User: I want to learn what makes a nanobody fit one particular target. The target is a Fis family transcriptional regulator from Arthrobacter, though the chain may be just one domain of it.
Target: MSPAYREVMRWDALFDDLEAQLESAATRGQENEIRERTRVEQSRLTLVQRLTGHLDRPLGVTTRGGRSLTGLLTTVGSAWIAVLVEGRSIIVPLQSLSSVRGLGRGVGQPLTGVGARLGLGSALRALSRDRAQVSIWLIAPAARTTGVIDRVGADFLDLGLAGPGDGRRGTAMRDLLTVPFASIDTLDAATTPE
Starting nanobody: QVQLVESGGALVQPGGSLRLSCAASGFTSPIRFVRWYRQAPGKEREWVAGMRVIRSRISYEDSVKGRFTISRDDARNTVYLQMNSLKPEDTAVYYCNVLADRDYWGQGTQVTVSS

The predicted pose of the binder on its target:
């Protein structure tokens, strides 16, 4: 089994844990909701609600960094989604989306409680605790950088820049790259470029 | 060696039912998703139904929801698509797809709905 496939399986497990938290919060918050059409006026419909109605369905997304992804929508957080492309989970912040293709007519329920608090930082903290090697595509200037997430703040992360698979932190204070969430186009496991 | 073998395609009248099977063998990696696609003549292949294996989360394309049911028999390592209330527009070659370490595709089985 290749090292790249082993990382894909680790990412699957991490996202399964995050999805379980999201599903538990949704179940607790949505008991006795009657009909989706009776709850939401069209003018108040959010993109998150549109996306949540299409979990595990194919979609295409175009990002502000100019990337096109076609895959399965596997996770919807309050400010991010995960798209499974050729076996790999790619995190896309909602603010990075330029367009989405392939949504049907369904609408999901609003995220509430714990689900509303599972923002991009929550997903990134899970990756940081796992010490996952990640690849980050930046919006502008377009660039790709690879490292281990060292810290996740409220609206930024620190990426420890090291050689592939090493995750060294010995000189991390001078080798850190600070990335605002607003600069992230997509983020995935550190593997060969697409 | 991984193999996916679809079966159950047939000619059926509108309103009829069919059950497609996809026998999976030779997988050494965990199966993550099982899906059905179809391709009508002159059209692009389209997704029909899917199941995330770990939590058995199921989804359907809007035009088949309520008529088609995806299921899995773990003991036989087989995926099914029960198709009820078939319409002429359901005529297509139906493909089984399994995502494990990568996507695997079957050869397809022909479904024809005609009076």
């Amino acid at each position: 089994m290749s090292p790249a496939y082993r990382e894909v399986m680790r990412w699957d497990a991490l996202f399964d844990d995050l999805e379980a938290q999201l599903e538990s919060a949704a179940t607790r918050g949505q008991e006795n909701e009657i009909r989706e059409r009776t709850r939401v006026e069209q003018s108040r419909l959010t993109l998150v609600q549109r996306l949540t109605g299409h979990l595990d369905r194919p979609l295409g997304v175009t990002t502000r960094g100019g990337r096109s992804l076609t895959g399965l929508l596997t996770t919807v957080g309050s400010a991010w989604i995960a798209v499974l492309v050729e076996g790999r989970s790619i995190i896309v912040p909602l603010q990075s989306l330029s367009s989405v293709r392939g949504l049907g007519r369904g609408v999901g329920q609003p995220l509430t409680g714990v689900g509303a608090r599972l923002g991009l930082g929550s997903a990134l903290r899970a990756l940081s605790r796992d010490r996952a090697q990640v690849s980050i595509w930046l919006i502008a200037p377009a660039a790709r950088t690879t490292g281990v997430i060292d810290r996740v703040g409220a609206d930024f992360l620190d990426l420890g820049l090291a050689g592939p698979g090493d995750g060294r932190r010995g000189t991390a204070m001078r080798d850190l790259l600070t990335v605002p969430f607003a600069s992230i186009d997509t983020l995935d496991a550190a593997t060969t470029p697409e | 060696q991984v193999q996916l073998v679809e079966s159950g395609g047939a000619l059926v009248q509108p309103g009829g039912s069919l059950r497609l099977s996809c026998a999976a063998s030779g997988f050494t990696s965990p199966i993550r998703f099982v899906r059905w696609y179809r391709q009508a003549p002159g059209k692009e292949r389209e997704w029909v139904a899917g199941m995330r294996v770990i939590r058995s989360r199921i989804s359907y394309e809007d035009s088949v929801k309520g008529r088609f049911t995806i299921s899995r028999d773990d003991a036989r390592n087989t995926v099914y698509l029960q198709m009820n209330s078939l319409k002429p527009e359901d005529t297509a070659v139906y493909y089984c797809n399994v995502l494990a370490d990568r996507d695997y595709w079957g050869q397809g089985t022909q479904v024809t709905v005609s009076s």
How does the starting design sit?

Advisor: First, a caution: the structures and the binding effects discussed here are all calculated, and only experiments could confirm them. Numbering runs sequentially along each chain.

In the model, the nanobody lies across a target helix rich in acids (D12, D16, E19, E23), a neighbouring strand region (D56, R57, P58, L72, T74, L84) and nearby loops. In CDR1, S29 rests on the target's Y5, P30 on M9, and F33 between L72 and L84, while R32 forms a salt bridge with D12. CDR2 brings three arginines: R52 pairs with D16, E19 and D56; R55 with E19 and E23; R57 with E23 and D56. S59 hydrogen-bonds to the backbone of D56. In CDR3, L99 meets L84 and G87, and D101 meets Y5. From the framework, W47 covers the target's R57 and P58, and D62 pairs with that same target arginine.

User: Take the CDR2 variant I54->V with R57->N. What do the old residues do, and what happens?

Advisor: I54 only grazes the target's D16. The binder's R57 does more: besides its salt bridges to E23 and D56, it lies against L55 and hydrogen-bonds to the backbone of T74. The double substitution is predicted to impair binding severely, so the starting design remains the working design. The model finds no reliable placement for the variant, which leaves no new contacts to read. A likely factor is that asparagine has no charge to offer the two acids, but the pair is not separated here.

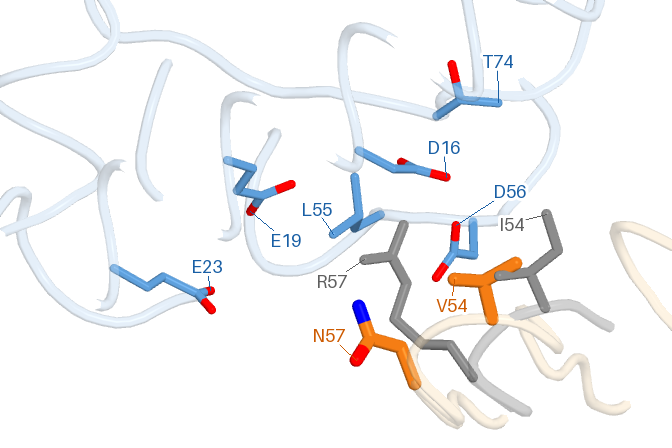
Binder substitutions R57->N and I54->V beside the target's D16, E19, E23, L55, D56 and T74, with the old side chains gray, the new ones orange and the target residues blue. Only one of the repeated predictions is pictured each time, with dashes for its possible hydrogen bonds; the text goes by what most predictions agree on, which may be fewer bonds.

User: Next, S29->N in CDR1 together with I58->L in CDR2?

Advisor: S29 touches the target's Y5; I58 has no lasting target contact. This variant is predicted to improve binding, and both substitutions enter the working design. N29 still touches Y5, and L58 still reaches nothing. Elsewhere, F33 gains contact with D56, while R32 loses its packing against G87 and the binder's R57 loses its hydrogen bond to the T74 backbone. Those mixed changes don't explain the gain, nor do they show which substitution matters.

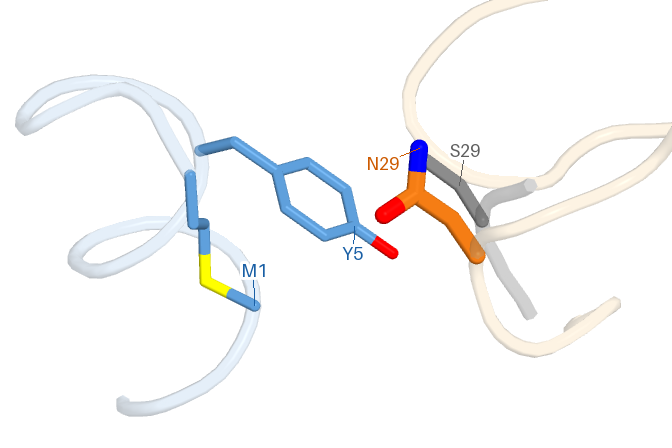
Binder substitution S29->N beside the target's M1 and Y5.

User: What about R55->H in CDR2 with D101->T in CDR3?

Advisor: In the working design, R55 pairs with the target's D16 and E23 and lies against A20, while D101 touches Y5. With both replaced, the nanobody is less likely to bind, by the model, and the working design stands. H55 just brushes E19, and T101 keeps the Y5 contact. P30 also loses M9, and F33 loses D56. Histidine is mostly uncharged at neutral pH, so it probably serves these acids less well than arginine, though D101->T could share the blame.

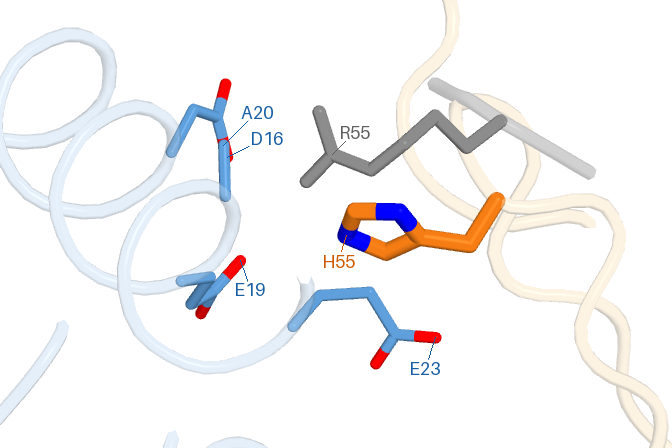
Binder substitution R55->H beside the target's D16, E19, A20 and E23.

User: Now four at once: N29->F and V34->L in CDR1, I54->S and R55->K in CDR2.

Advisor: N29 sits on the target's Y5, I54 on D16, and R55 has the D16, E23 and A20 contacts just described; V34 makes no steady target contact. Together the four are predicted to improve binding, and all become part of the working design. F29 now reaches M1 as well as Y5, K55 lies along E19, and neither L34 nor S54 holds a target contact. The larger, greasy F29 plausibly helps by covering more of that patch, but nothing here isolates it from its three companions.

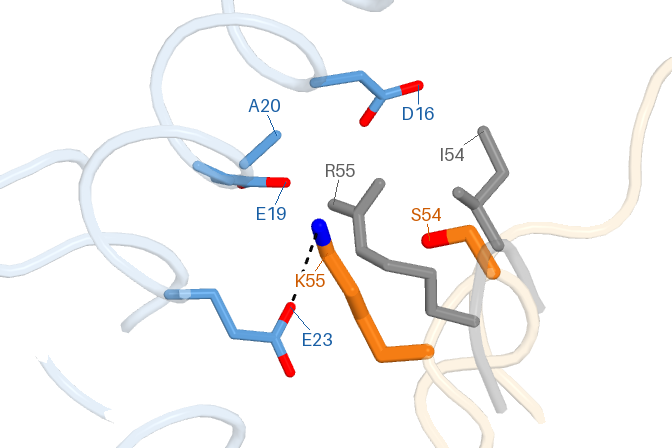
Binder substitutions R55->K and I54->S beside the target's D16, E19, A20 and E23.

User: A single substitution, then: F33->V in CDR1?

Advisor: F33 lies against the target's D56, L72 and L84. Replacing it alone is predicted to impair binding drastically, and the working design is kept. The variant's pose is too uncertain to read contacts from. Valine is smaller and has no aromatic ring, so it probably fills the space beside the two leucines poorly.

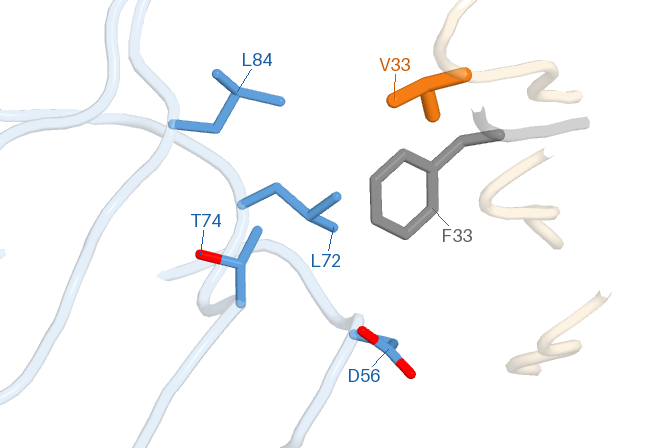
Binder substitution F33->V beside the target's D56, L72, T74 and L84.

User: And K55->R with S56->N, both in CDR2?

Advisor: K55 lies along the target's E19, and S56 has no steady contact. The model sees essentially no change in binding, so the working design stays put. R55 pairs with E23, touches A20 and hydrogen-bonds to the D16 backbone; N56 remains idle. Since both lysine and arginine are positive, either can probably serve this acidic helix.

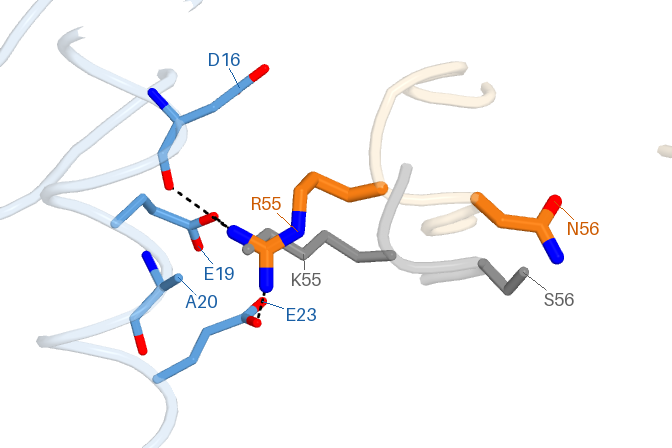
Binder substitutions K55->R and S56->N beside the target's D16, E19, A20 and E23.

User: How about F29->V with R32->Y in CDR1?

Advisor: F29 covers the target's M1 and Y5, and R32 holds a salt bridge with D12. This variant is predicted to impair binding and is not carried forward. V29 keeps Y5 but drops M1. Y32 touches V8 and D12 and hydrogen-bonds to D12. The neighbours shift too: R52 swaps its E19 salt bridge for one with D12, K55 gains one with D16, the binder's R57 loses E23, and L99 loses L84. A hydrogen bond may not make up for the lost charge pair, but the smaller V29 may also contribute.

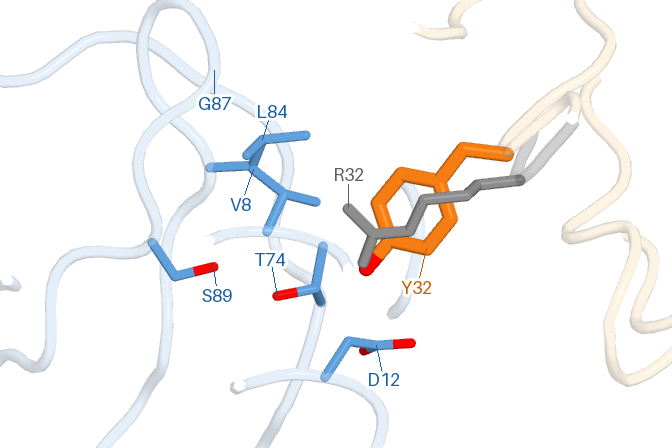
Binder substitution R32->Y beside the target's V8, D12, T74, L84, G87 and S89.

User: Another foursome: F29->L, R35->V, R57->T and S59->H?

Advisor: F29 contacts the target's M1 and Y5, and the binder's R57 pairs with E23 and D56. R35 makes slight contact with L72, and S59 with L55, D56 and the target's R57. Binding is predicted to be about the same, so the working design doesn't change. L29 and V35 hold no steady contacts, and T57 only skims D56, while H59 both packs against D56 and hydrogen-bonds to it. L99 gains L72, but D62 loses its salt bridge with the target's R57. H59's new contacts may offset some losses, though the group can't show that any one of these changes is harmless alone.

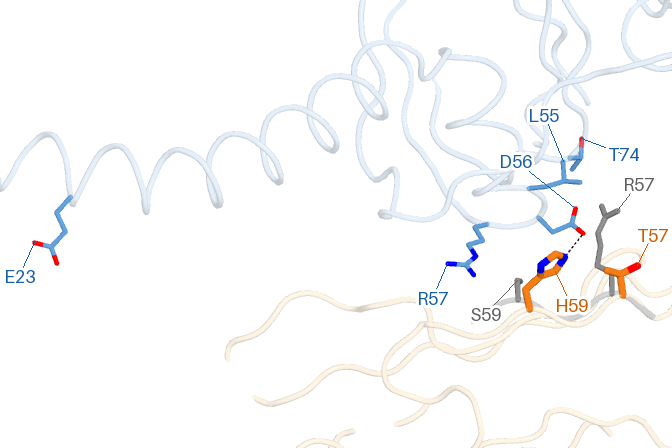
Binder substitutions R57->T and S59->H beside the target's E23, L55, D56, R57 and T74.

User: What of R32->F, F33->R, R52->F and D101->P?

Advisor: Here R32 pairs with the target's D12, and F33 lies against D56, L72 and L84. R52 forms salt bridges with E19 and D56 and hydrogen-bonds to the T74 backbone; D101 touches Y5. The variant is far less likely to bind, by the model, and is dropped. It has no dependable pose. The exchange probably puts charge near leucines and removes it near acids, but four simultaneous changes can't be ranked.

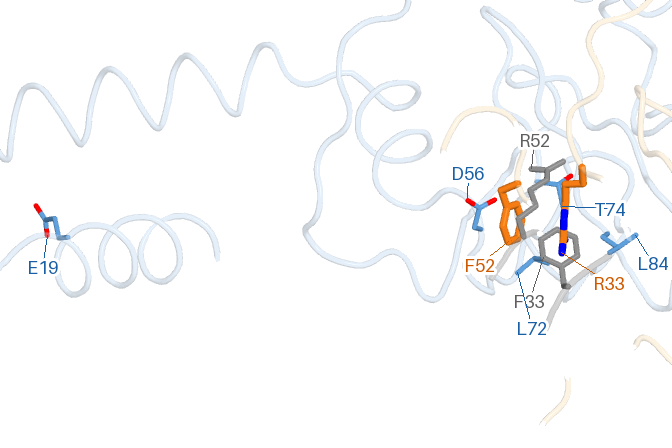
Binder substitutions R52->F and F33->R beside the target's E19, D56, L72, T74 and L84.

User: Then R57->K in CDR2, by itself?

Advisor: The binder's R57 bridges the target's E23 and D56. This lone substitution is predicted to impair binding heavily, and the working design holds. K57 keeps its contact and salt bridge with D56 but loses E23. The positive charge survives, so charge alone can't account for the drop. Nor does the lost E23 link settle it, because T57 lacked that link too, in a group that held its level.

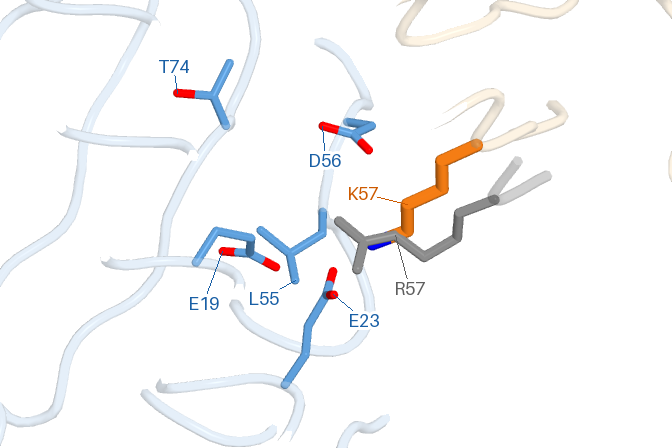
Binder substitution R57->K beside the target's E19, E23, L55, D56 and T74.

User: Does R32->Y behave differently without a change at position 29?

Advisor: R32 again starts with its salt bridge to the target's D12. Alone, the substitution is still predicted to impair binding, so the arginine stays. Y32 now rests on M9, which P30 gives up. R52 gains D12 but loses E19, K55 gains D16, and the binder's R57 loses E23. Neutral tyrosine can't replace arginine's charge pairing with D12, which is the likeliest reason.

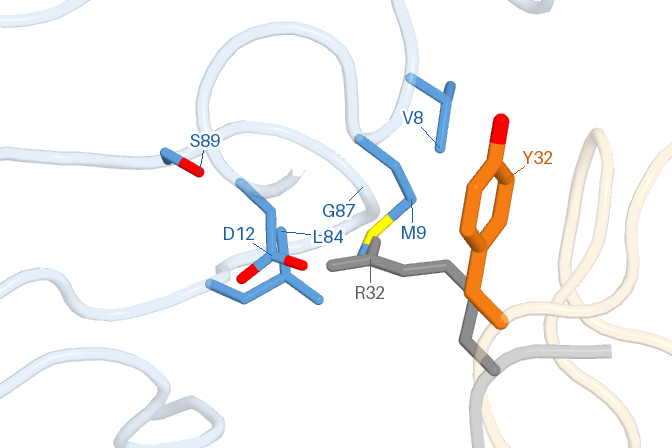
Binder substitution R32->Y beside the target's V8, M9, D12, L84, G87 and S89.

User: Consider F29->W, R35->F, R52->N and R57->I together.

Advisor: F29 covers the target's M1 and Y5, and R35 lightly meets L72. R52 pairs with E19 and D56 and bonds to the T74 backbone, while the binder's R57 pairs with E23 and D56. By the model, this variant is much less likely to bind, and nothing is carried forward. Its placement is unreliable. Losing two positive charges opposite acids is a probable cause, but the bulkier residues at 29 and 35 can't be cleared.

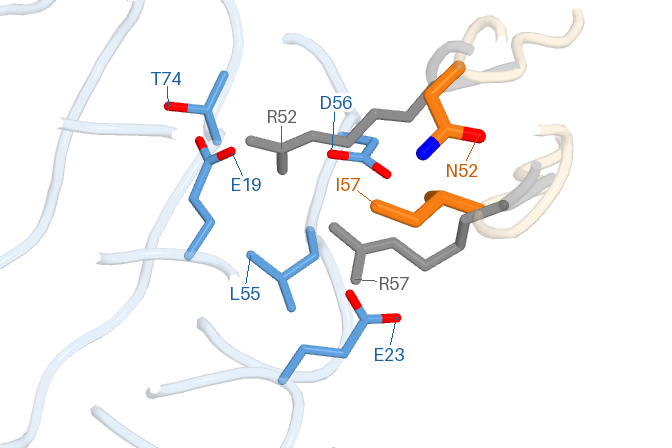
Binder substitutions R57->I and R52->N, with the variant laid onto the earlier design's pose, beside the target's E19, E23, L55, D56 and T74.

User: And R57->N with L99->Y in CDR3?

Advisor: The binder's R57 holds the target's E23 and D56; L99 sits against L84. A steep loss of binding is predicted, leaving the working design as it is. Again there is no trustworthy pose. N57 can't form those salt bridges, which may matter, but the larger, more polar Y99 could be equally at fault.

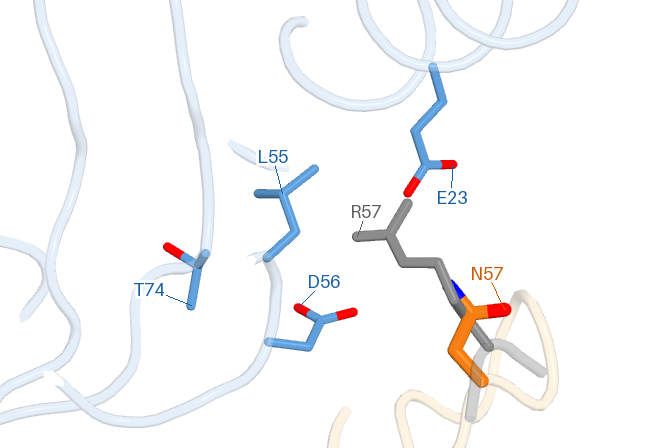
Binder substitution R57->N beside the target's E23, L55, D56 and T74.

User: What does S59->M do alone, in CDR2?

Advisor: S59 makes light contact with the target's L55, D56 and R57. The substitution is predicted to impair binding sharply, so serine remains. No clear pose emerges. Methionine is larger and nonpolar, probably a poor match for a spot beside two charged residues.

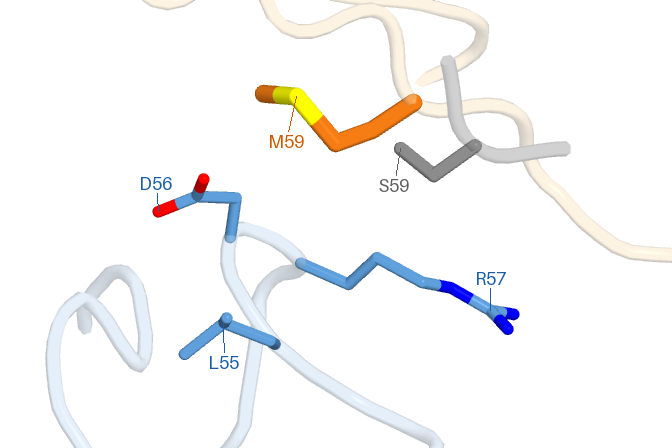
Binder substitution S59->M beside the target's L55, D56 and R57.

User: F29->I and R52->S?

Advisor: F29 touches the target's M1 and Y5. R52 pairs with E19 and D56, also packing against D56, and hydrogen-bonds to the T74 backbone. With both changed, binding is predicted to fall steeply, and the working design is retained. I29 keeps Y5 only, and S52 merely skims D56. Short, neutral serine can't form arginine's salt bridges, a likely cause, though I29 isn't tested separately.

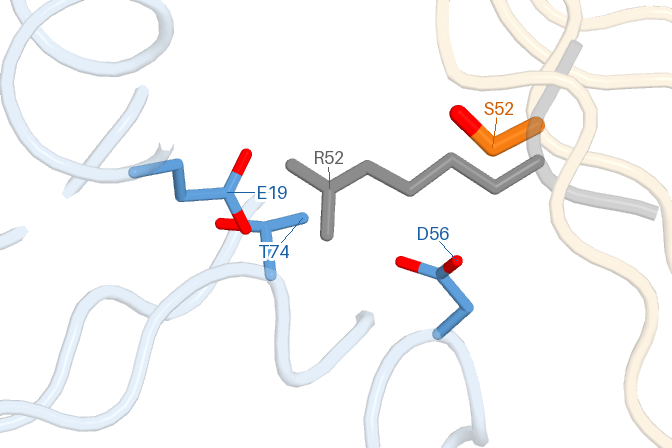
Binder substitution R52->S beside the target's E19, D56 and T74.

User: Now F29->L alone.

Advisor: F29 contacts the target's M1 and Y5. The prediction barely moves, so phenylalanine stays in the working design. L29 keeps both contacts, and K65 no longer sits close to the target's like-charged R57. Leucine is also greasy, which suggests that this spot doesn't strictly need an aromatic ring.

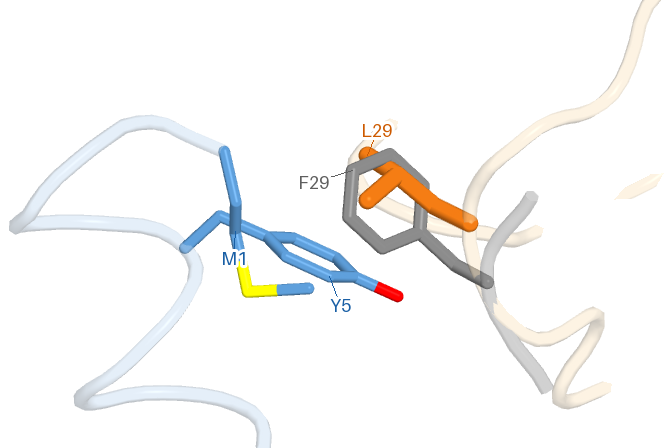
Binder substitution F29->L beside the target's M1 and Y5.

User: L99->I, also alone?

Advisor: L99 lies against the target's L84. This substitution is predicted to improve binding, and I99 joins the working design. It touches L84 just as leucine did. The two side chains are equally greasy and differ only in shape, so the listed contacts don't explain the gain.

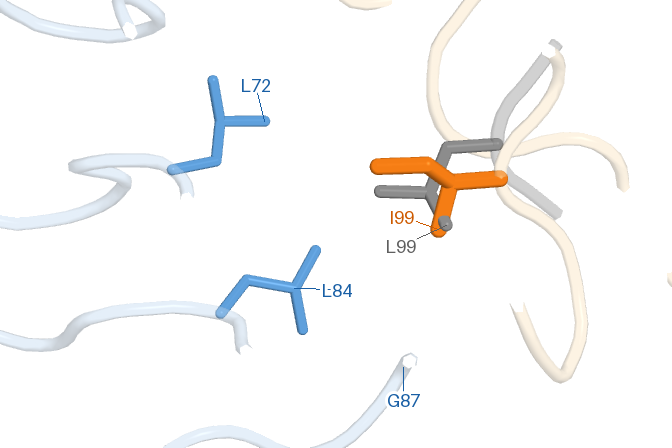
Binder substitution L99->I beside the target's L72, L84 and G87.

User: And F29->K, I99->N, D101->W and D103->N?

Advisor: F29 and D101 both touch the target's Y5, I99 meets L84, and D103 sits near E86, a like charge. The variant is far less likely to bind, by the model, and is set aside. Its pose is unresolved. Polar N99 probably suits L84 poorly, but the other three changes may contribute. Easing the D103 repulsion, if N103 does so, isn't enough to rescue the group.

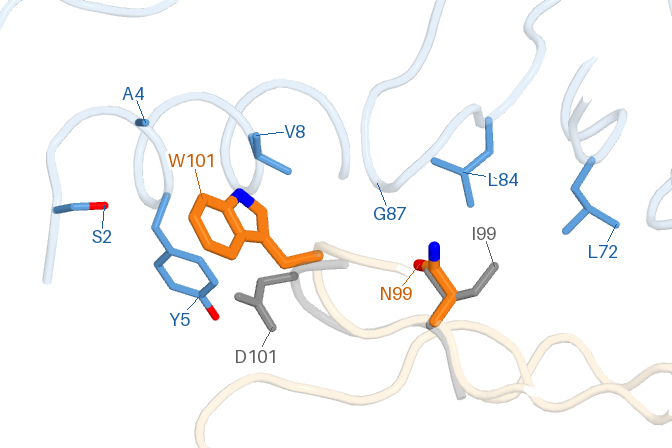
Binder substitutions D101->W and I99->N beside the target's S2, A4, Y5, V8, L72, L84 and G87.

User: Which design comes out on top, and what does this target want from a binder?

Advisor: The best is the working design with I99. Relative to the start, it carries S29->F, V34->L, I54->S, R55->K, I58->L and L99->I, and is predicted to bind far better.
Final nanobody: QVQLVESGGALVQPGGSLRLSCAASGFTFPIRFLRWYRQAPGKEREWVAGMRVSKSRLSYEDSVKGRFTISRDDARNTVYLQMNSLKPEDTAVYYCNVIADRDYWGQGTQVTVSS

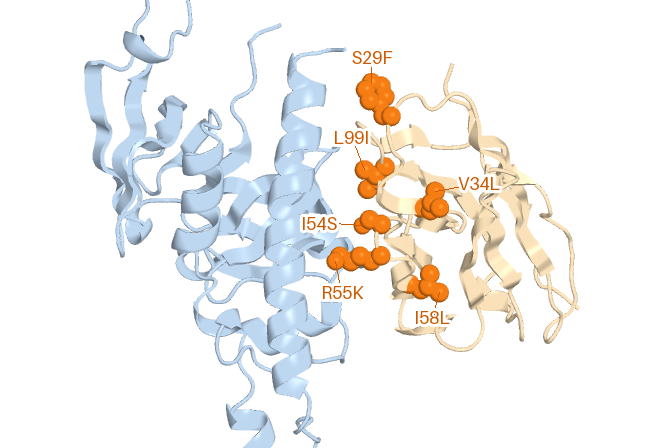
The whole final complex, with the target pale blue, the binder pale orange and the side chains that differ from the start shown as orange spheres.

The predictions favor positive side chains facing the target's acids. R32 should stay arginine to pair with D12: tyrosine is worse even alone. R52 spans D16, E19 and D56, and phenylalanine, asparagine and serine all appear there only in heavily losing groups, so its importance is likely but not isolated. Position 55 accepts lysine or arginine; histidine appears only in a losing pair.

The binder's R57, which faces E23 and D56, is best left alone. Even lysine fails there, so a positive charge isn't sufficient. Threonine holds level only alongside three other changes, so that tolerance can't be assumed elsewhere.

Against L72 and L84, the predictions favor a large aromatic at 33, where valine alone is very costly, and a greasy residue at 99, with isoleucine ahead of leucine. Near Y5, position 29 takes phenylalanine or leucine about equally well. At 59, keep the small, polar serine and avoid methionine; histidine is tolerated only in company.

Some questions stay open. D101 touches Y5, but its replacements were never tested alone, and neither were those at R35. The benefits of the changes at 34, 54 and 58 can't be separated from those of their partners. The safest course is to protect the arginines and F33, then make small changes one at a time.